Interviewer: The target is an 8-oxo-dGTP diphosphatase from Spirochaetaceae: MPKSVAGIIKKDQKFLLGKRKPGGSIGGKWEFPGGKVESKESLEDALKREFLEELDVEIEVNKFIVMKDFSTNGHKFKLYAFYIDLKSDNIKYNEHDKFDYFTIDEIKKLGDNFADSDKLLLEHL

The starting design is a 66-residue minibinder: MLLRELIRMYAQDPTEELRKAVIDEAVESEDEEAQAELERLLRRQGPAYAEEFLTRRERARAARRQ

Predicted starting complex, target first:
């Protein structure tokens, strides 16, 4: 079963989202940054690797939130979400056009502009 | 590897959501030592949690025999 991780950064009731660059299955959509877990890789190591690759930043992984099963068009994966902190405010935009902080209500208003699998996480935040 | 990571996290912070995640991973696992450790941890939190795991594991094992 494929597995993915999402890093949740909370500041003053707002959550960090990144808007993916165009292309691919979620191109142009807002998401909680993260990615696929590689073979023989821990969930925490996957989060650290993805944030280095995508934002060029180190993180501290704080707390497990939830695991959700996601399925679309015969593709299934497990999404593991964690509260994390960025160790620096100096981030790069390697895979995203922009980053911003959203309240839960603002995220819900994004509708189809928010990644479908990440919608499953909102009730647990 | 994943199961043992989840068990370690559950031992440190036995939340309901982590319990659900670790049981879900454990019922499909072939790692019997990890399953035994999880059963002990679940029973400390409540006997019903351990019984849920054992019941689900038996159902998963029975389904594989068919």
């Amino acid at each position: 079963m494929p597995k993915s991780v999402a890093g949740i950064i909370k500041k003053d009731q707002k959550f960090l989202l990144g808007k993916r660059k165009p292309g691919g299955s979620i191109g142009g959509k807002w998401e909680f940054p993260g990615g696929k877990v590689e073979s023989k890789e821990s969930l925490e190591d996957a989060l650290k690797r993805e944030f280095l690759e995508e934002l060029d930043v180190e993180i501290e992984v704080n707390k497990f939130i939830v695991m959700k099963d996601f399925s679309t068009n015969g593709h299934k994966f497990k999404l593991y979400a964690f509260y994390i902190d960025l160790k620096s405010d100096n981030i790069k935009y390697n895979e995203h056009d922009k980053f911003d902080y959203f309240t839960i209500d603002e995220i819900k208003k994004l509708g189809d502009n928010f990644a479908d699998s990440d919608k499953l996480l909102l009730e647990h935040l | 590897m994943l199961l043992r990571e989840l068990i370690r996290m559950y031992a440190q912070d036995p939340t309901e959501e982590l319990r659900k995640a670790v049981i879900d991973e454990a019922v499909e696992s072939e790692d019997e030592e990890a399953q035994a450790e999880l059963e002990r941890l679940l029973r400390r939190q409540g006997p019903a949690y351990a019984e849920e795991f054992l019941t689900r594991r038996e159902r998963a094992r029975a389904a594989r025999r068919q």

Where do they meet?

Designer: The binder's first two helices lie against target strands carrying Lys3, Lys63 through Met67, Lys78, Tyr80 and Phe82, and against the stretch from Lys40 to Glu44, where a loop enters a helix. All structures and binding changes here are computed predictions, not observations.

Interviewer: Take binder Leu6 to Gly. The leucine, in helix 1, rests against target Tyr80. Is this variant predicted to bind better?

Designer: No, predicted far worse, and it has no reliable placement on the target. Glycine removes the hydrophobic side chain and tends to loosen helices, so both effects probably count.

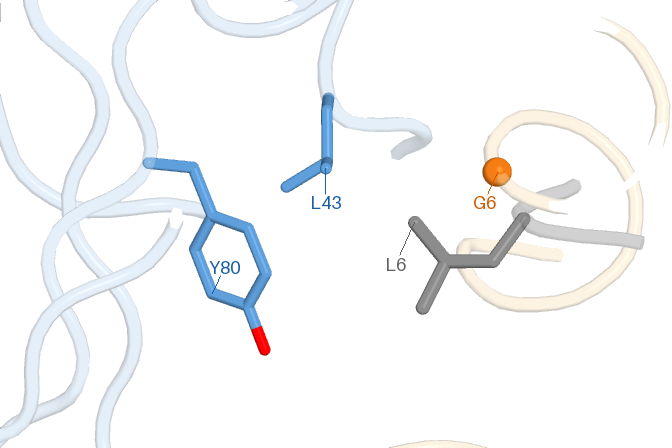
Binder Leu6 to Gly near target Leu43 and Tyr80, with the old side chain gray, the new one orange and target residues blue. Throughout, dashed lines are the polar contacts of just the one model drawn; some don't hold up in repeat predictions, and the text doesn't count them.

Interviewer: Binder Met1, at the amino terminus, leans on target Lys40. Should I worry about Met1 to Asn?

Designer: No, it is expected to enhance binding, and this becomes the working design. Asn1 makes no lasting target contact, so the interface doesn't explain the gain. A small polar residue may simply suit the exposed start of a helix.

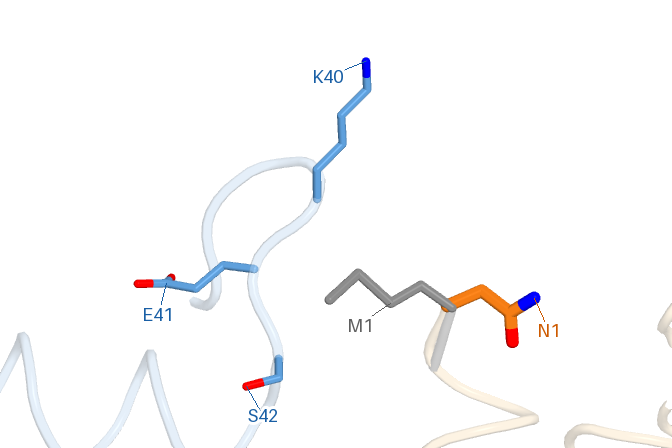
Binder Met1 to Asn near target Lys40, Glu41 and Ser42.

Interviewer: Binder Glu5, in helix 1, touches target Ser42 and Leu43 and hydrogen-bonds to the backbone of Leu43 and Glu44, despite Glu44's like charge. Is Glu5 to Tyr predicted to bind weaker or stronger?

Designer: Much weaker, by prediction, with no dependable binding position. The start of a helix exposes backbone NH groups that welcome a carboxylate. I infer that glutamate caps this target helix in a way a bulky ring cannot.

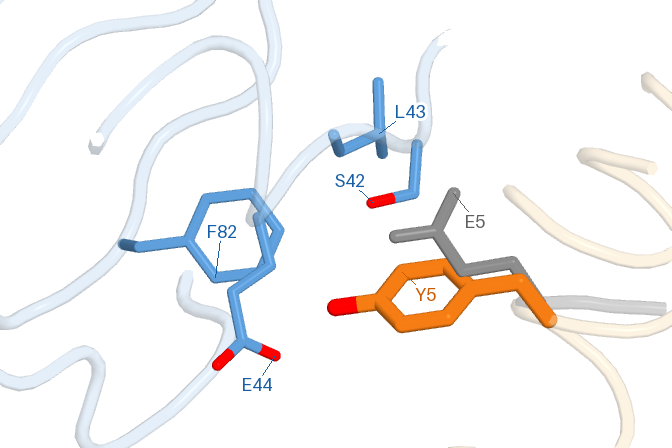
Binder Glu5 to Tyr near target Ser42, Leu43, Glu44 and Phe82.

Interviewer: Binder Arg44, in helix 3, has no steady contact with the target. Is Arg44 to Glu expected to out-bind the working design?

Designer: No, it's a predicted tie, so arginine stays. The glutamate makes no steady contact either, which is presumably why reversing the charge matters so little.

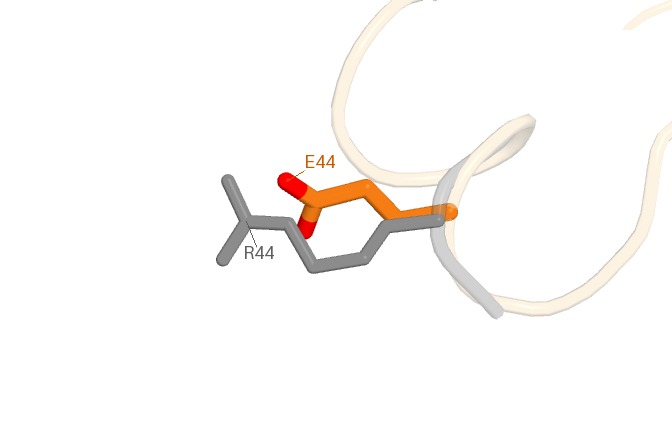
Binder Arg44 to Glu, with no target residue close enough to draw.

Interviewer: Binder Met9, in helix 1, lies against target Phe82. Would I regret ordering Met9 to Lys?

Designer: Probably; predicted binding gets worse. Lysine still reaches Phe82, and it also lies against target Glu44 and forms a salt bridge with it. That ion pair apparently doesn't repay putting a charge where a hydrophobic side chain covered the ring.

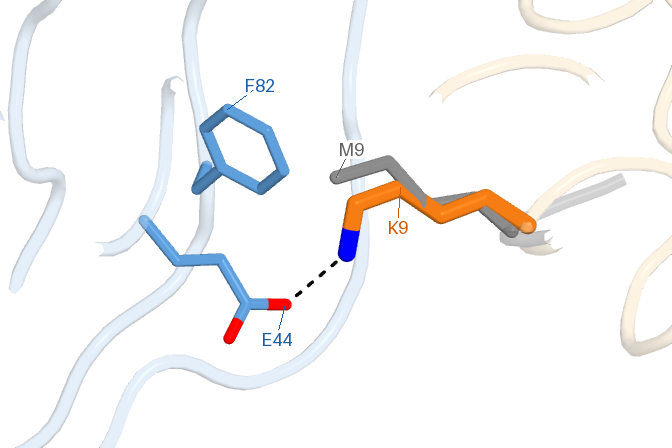
Binder Met9 to Lys near target Glu44 and Phe82.

Interviewer: Binder Leu18, in helix 2, sits on target Phe64. Does Leu18 to Val reduce predicted affinity?

Designer: Yes, predicted affinity falls sharply. Valine still touches Phe64, but it is shorter and branches next to the backbone, so it may cover the ring less well and fit the helix poorly.

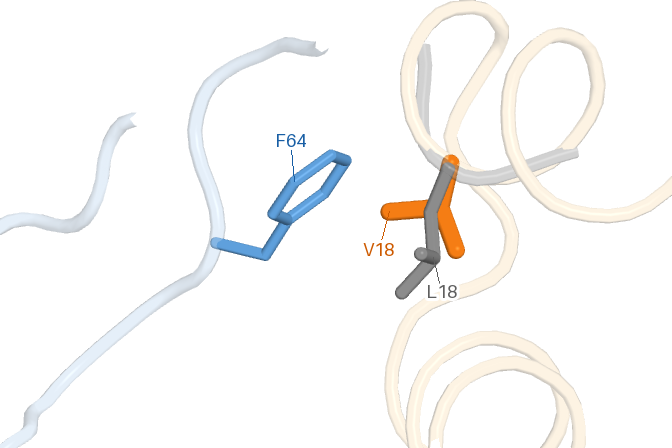
Binder Leu18 to Val beside target Phe64.

Interviewer: Back to binder Glu5, with its hydrogen bonds to the target backbone. Is Glu5 to Ser predicted to be the better binder?

Designer: No, predicted far worse. Serine only grazes target Ser42, and the bonds to Leu43 and Glu44 are gone. It can hydrogen-bond, but seems too short to do so here.

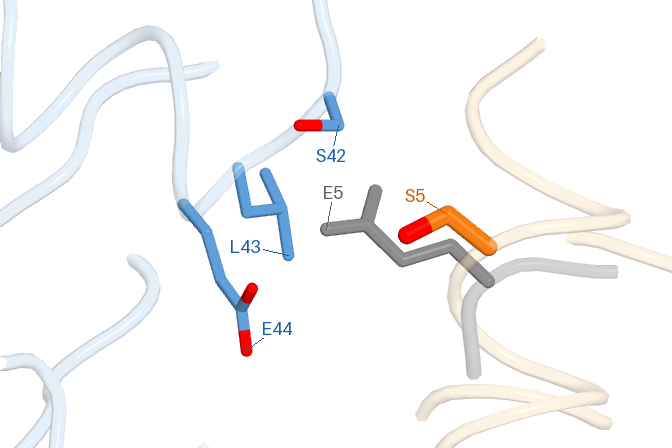
Binder Glu5 to Ser near target Ser42, Leu43 and Glu44.

Interviewer: That same glutamate sits near the negative charge of target Glu44. Might Glu5 to Lys wreck predicted binding?

Designer: Yes, binding is predicted to worsen greatly, and the variant finds no convincing position. Pairing with Glu44 sounds attractive, but lysine's amine cannot accept hydrogen bonds from backbone NH groups, which probably matters more.

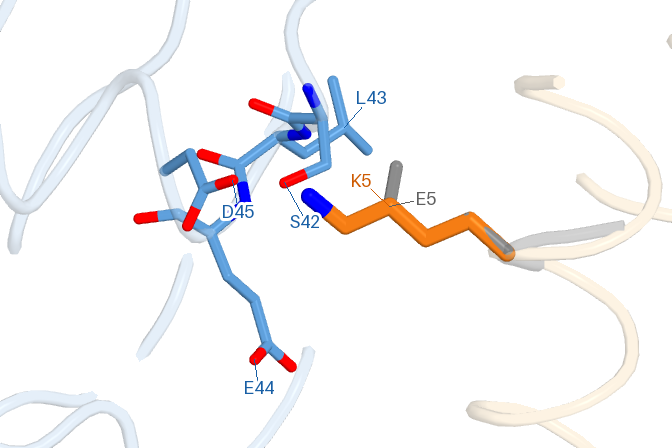
Binder Glu5 to Lys, laid onto the earlier design's pose, near target Ser42, Leu43, Glu44 and Asp45.

Interviewer: What about binder Leu18 to Met, where leucine meets target Phe64? Is modelled binding weaker or stronger?

Designer: Probably neither; they're predicted roughly equal, so leucine stays. Methionine keeps the Phe64 contact, and binder Leu6 picks up a contact with target Tyr80 that had lapsed in the working design. A flexible hydrophobic chain of similar size seems an adequate substitute.

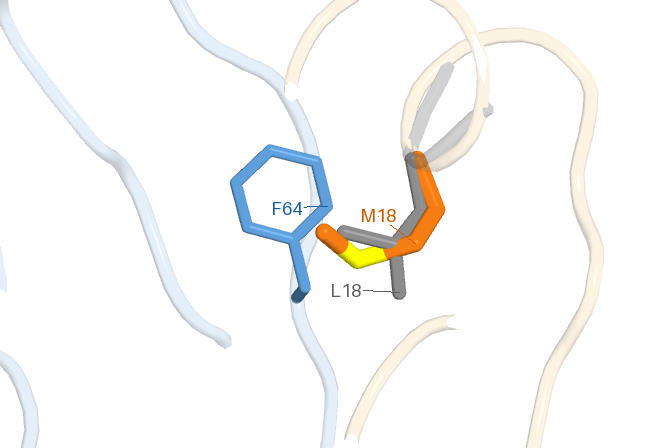
Binder Leu18 to Met beside target Phe64.

Interviewer: Binder Leu2, in helix 1, nestles against target Lys3 and Leu43. Can Leu2 to Ile beat the working design?

Designer: Yes, by prediction it can, and it joins Asn1 in the new working design. Isoleucine keeps both partners. Elsewhere, binder Leu6 now contacts target Leu43 and Tyr80, and binder Glu25 forms a salt bridge with target Lys3. The different branching may let both helices settle more snugly.

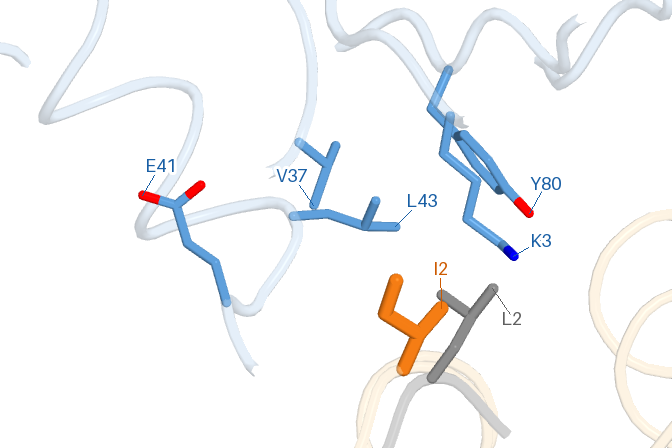
Binder Leu2 to Ile near target Lys3, Val37, Glu41, Leu43 and Tyr80.

Interviewer: Binder Asn1 has no lasting partner on the target. Is Asn1 to Gln an order I'd regret?

Designer: Not really; predicted binding is about unchanged, and we keep asparagine. Glutamine just brushes target Lys40 and Glu41. Either polar amide seems acceptable at this tip.

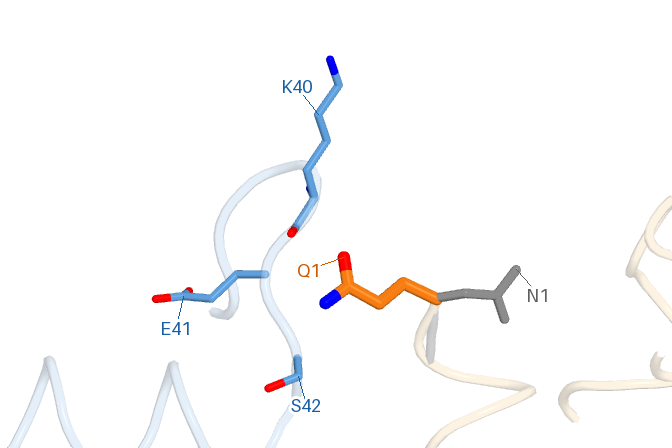
Binder Asn1 to Gln near target Lys40, Glu41 and Ser42.

Interviewer: Binder Glu25, in helix 2, has that salt bridge to target Lys3. Is Glu25 to Gln expected to lower affinity?

Designer: Yes, computed affinity drops steeply. Glutamine hydrogen-bonds to target Tyr80 instead, the binder shifts, and its Leu6 loses target Leu43. Since the two side chains have nearly the same shape, the charge is probably what helps hold the binder in place.

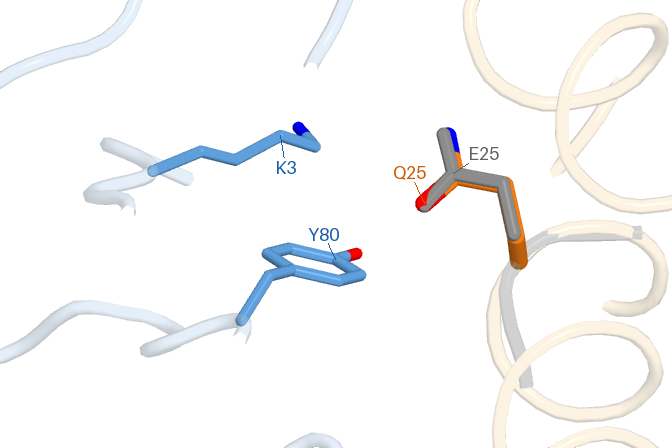
Binder Glu25 to Gln near target Lys3 and Tyr80.

Interviewer: Consider binder Glu5 to His, replacing the glutamate bonded to the backbone of target Leu43 and Glu44. Is that predicted to bind better?

Designer: No, predicted far worse. Histidine rests against target Ser42 but makes neither backbone bond. Its ring presumably lacks the carboxylate's reach and geometry.

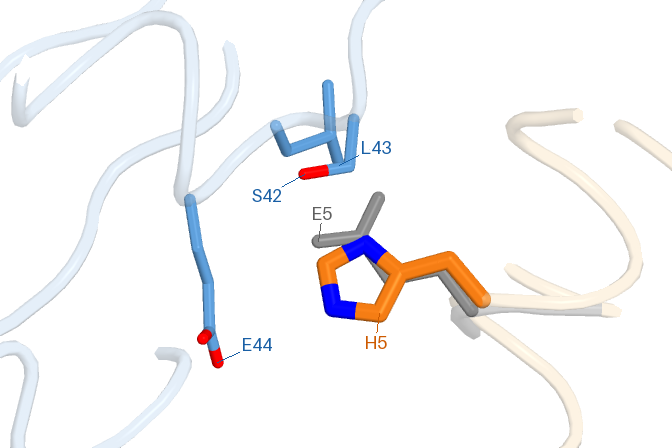
Binder Glu5 to His near target Ser42, Leu43 and Glu44.

Interviewer: Should I be worried about binder Leu18 to Phe, again at the contact with target Phe64?

Designer: Yes, binding is predicted to worsen. The new ring touches Phe64, and binder Glu28 gains a salt bridge with target Lys78, so the contacts don't account for the loss. Phenylalanine may be too bulky or rigid here.

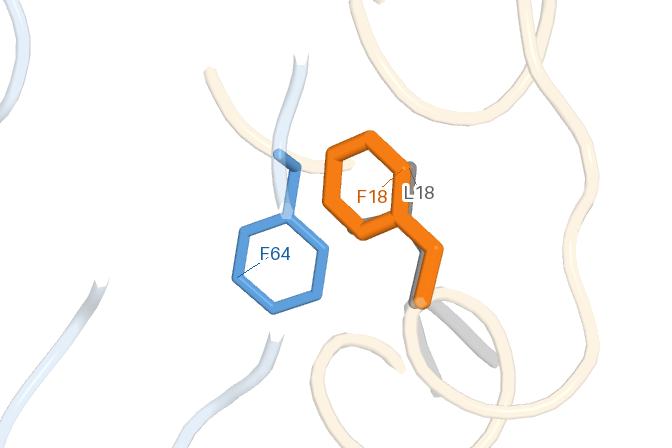
Binder Leu18 to Phe beside target Phe64.

Interviewer: And binder Glu5 to Gln, at the glutamate capping the target helix? Would that be expected to bind weaker or stronger?

Designer: Much weaker, the model predicts. Glutamine still touches target Leu43 and bonds to its backbone, but loses the bond to Glu44. Binder Met9 gains target Phe64, while binder Leu6 loses Leu43. An amide has only one accepting oxygen and no charge, which suggests the cap needs the full carboxylate.

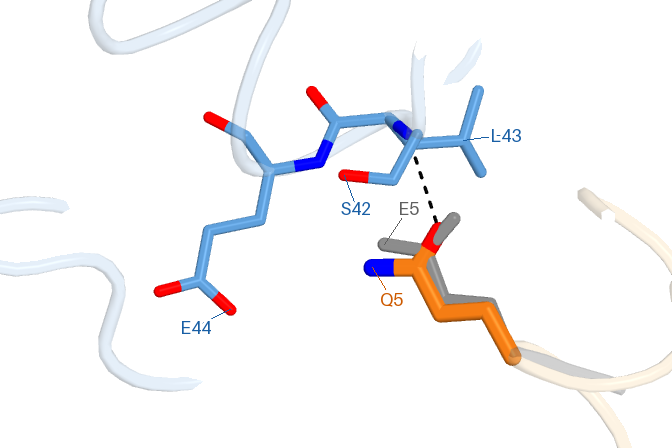
Binder Glu5 to Gln near target Ser42, Leu43 and Glu44.

Interviewer: Binder Glu17, in helix 2, lies against target Val66. Is Glu17 to Met predicted to out-bind the working design?

Designer: No, it's predicted to fall far short. Methionine keeps the Val66 contact, while binder Leu6 loses target Leu43. The local contacts don't explain so large a drop; perhaps this position is exposed enough to prefer a charged tip.

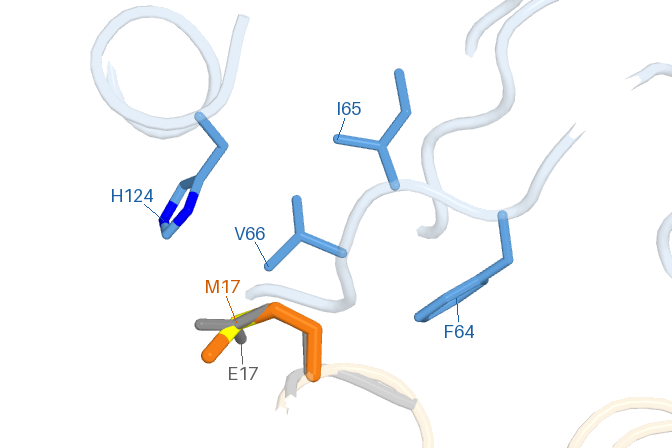
Binder Glu17 to Met near target Phe64, Ile65, Val66 and His124.

Interviewer: Would I regret binder Leu18 to Lys, replacing the leucine against target Phe64?

Designer: Probably; modelled binding gets worse. Lysine still touches Phe64, but binder Leu6 loses target Leu43, and binder Asp13 loses its salt bridge with target Lys63. A positive charge likely suits this hydrophobic spot poorly, especially with Lys63 nearby.

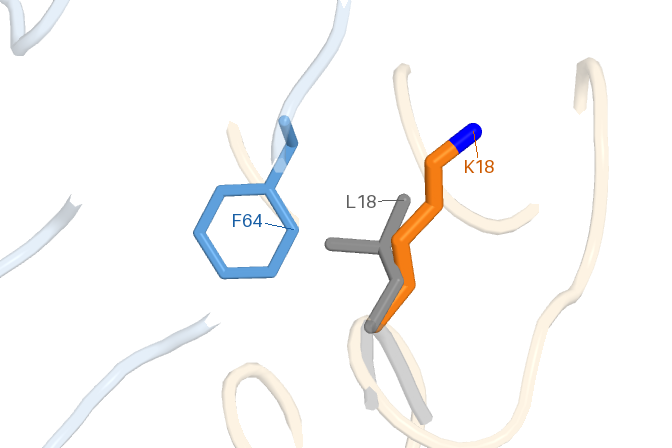
Binder Leu18 to Lys beside target Phe64.

Interviewer: Which design comes out best overall?

Designer: The one carrying Met1 to Asn and Leu2 to Ile. It is predicted to bind far better than the starting design, with a confidently modelled interface: NILRELIRMYAQDPTEELRKAVIDEAVESEDEEAQAELERLLRRQGPAYAEEFLTRRERARAARRQ

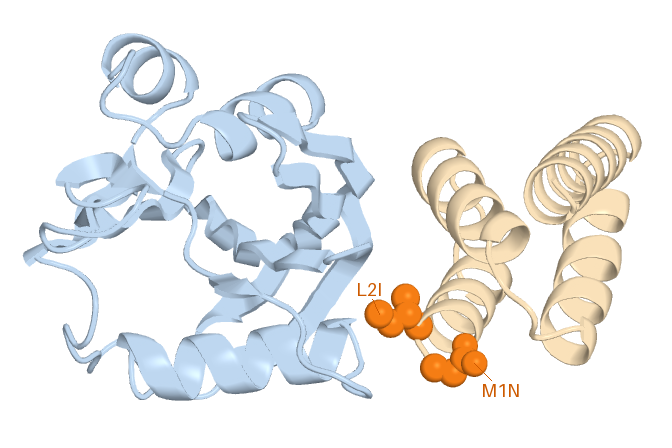
The final complex, with the target pale blue, the binder pale orange and the side chains that differ from the start as orange spheres.

Interviewer: So what does this target want from a binder?

Designer: The predictions favor a hydrophobic face held by well-placed acids. Binder Ile2 and Leu6 cover target Leu43, with Leu6 also on Tyr80, and binder Met9 covers Phe82. Against target Phe64, binder position 18 does best with leucine or methionine.

Among the binder's acids, they favor Glu5 for the backbone of target Leu43 and Glu44, Glu25 for target Lys3, and Glu17 beside target Val66. Binder Asp13 and Asp24 pair with target Lys63 and Lys78, and binder Ala21 touches Phe64, though no mutation tests those three. Binder position 1 does well with a polar amide, and position 44 takes either charge.

They argue against glycine at binder position 6, lysine at 9 or 18, valine or phenylalanine at 18, and methionine at 17. They also argue against giving up the carboxylate at 5 or 25, even for the similarly shaped glutamine.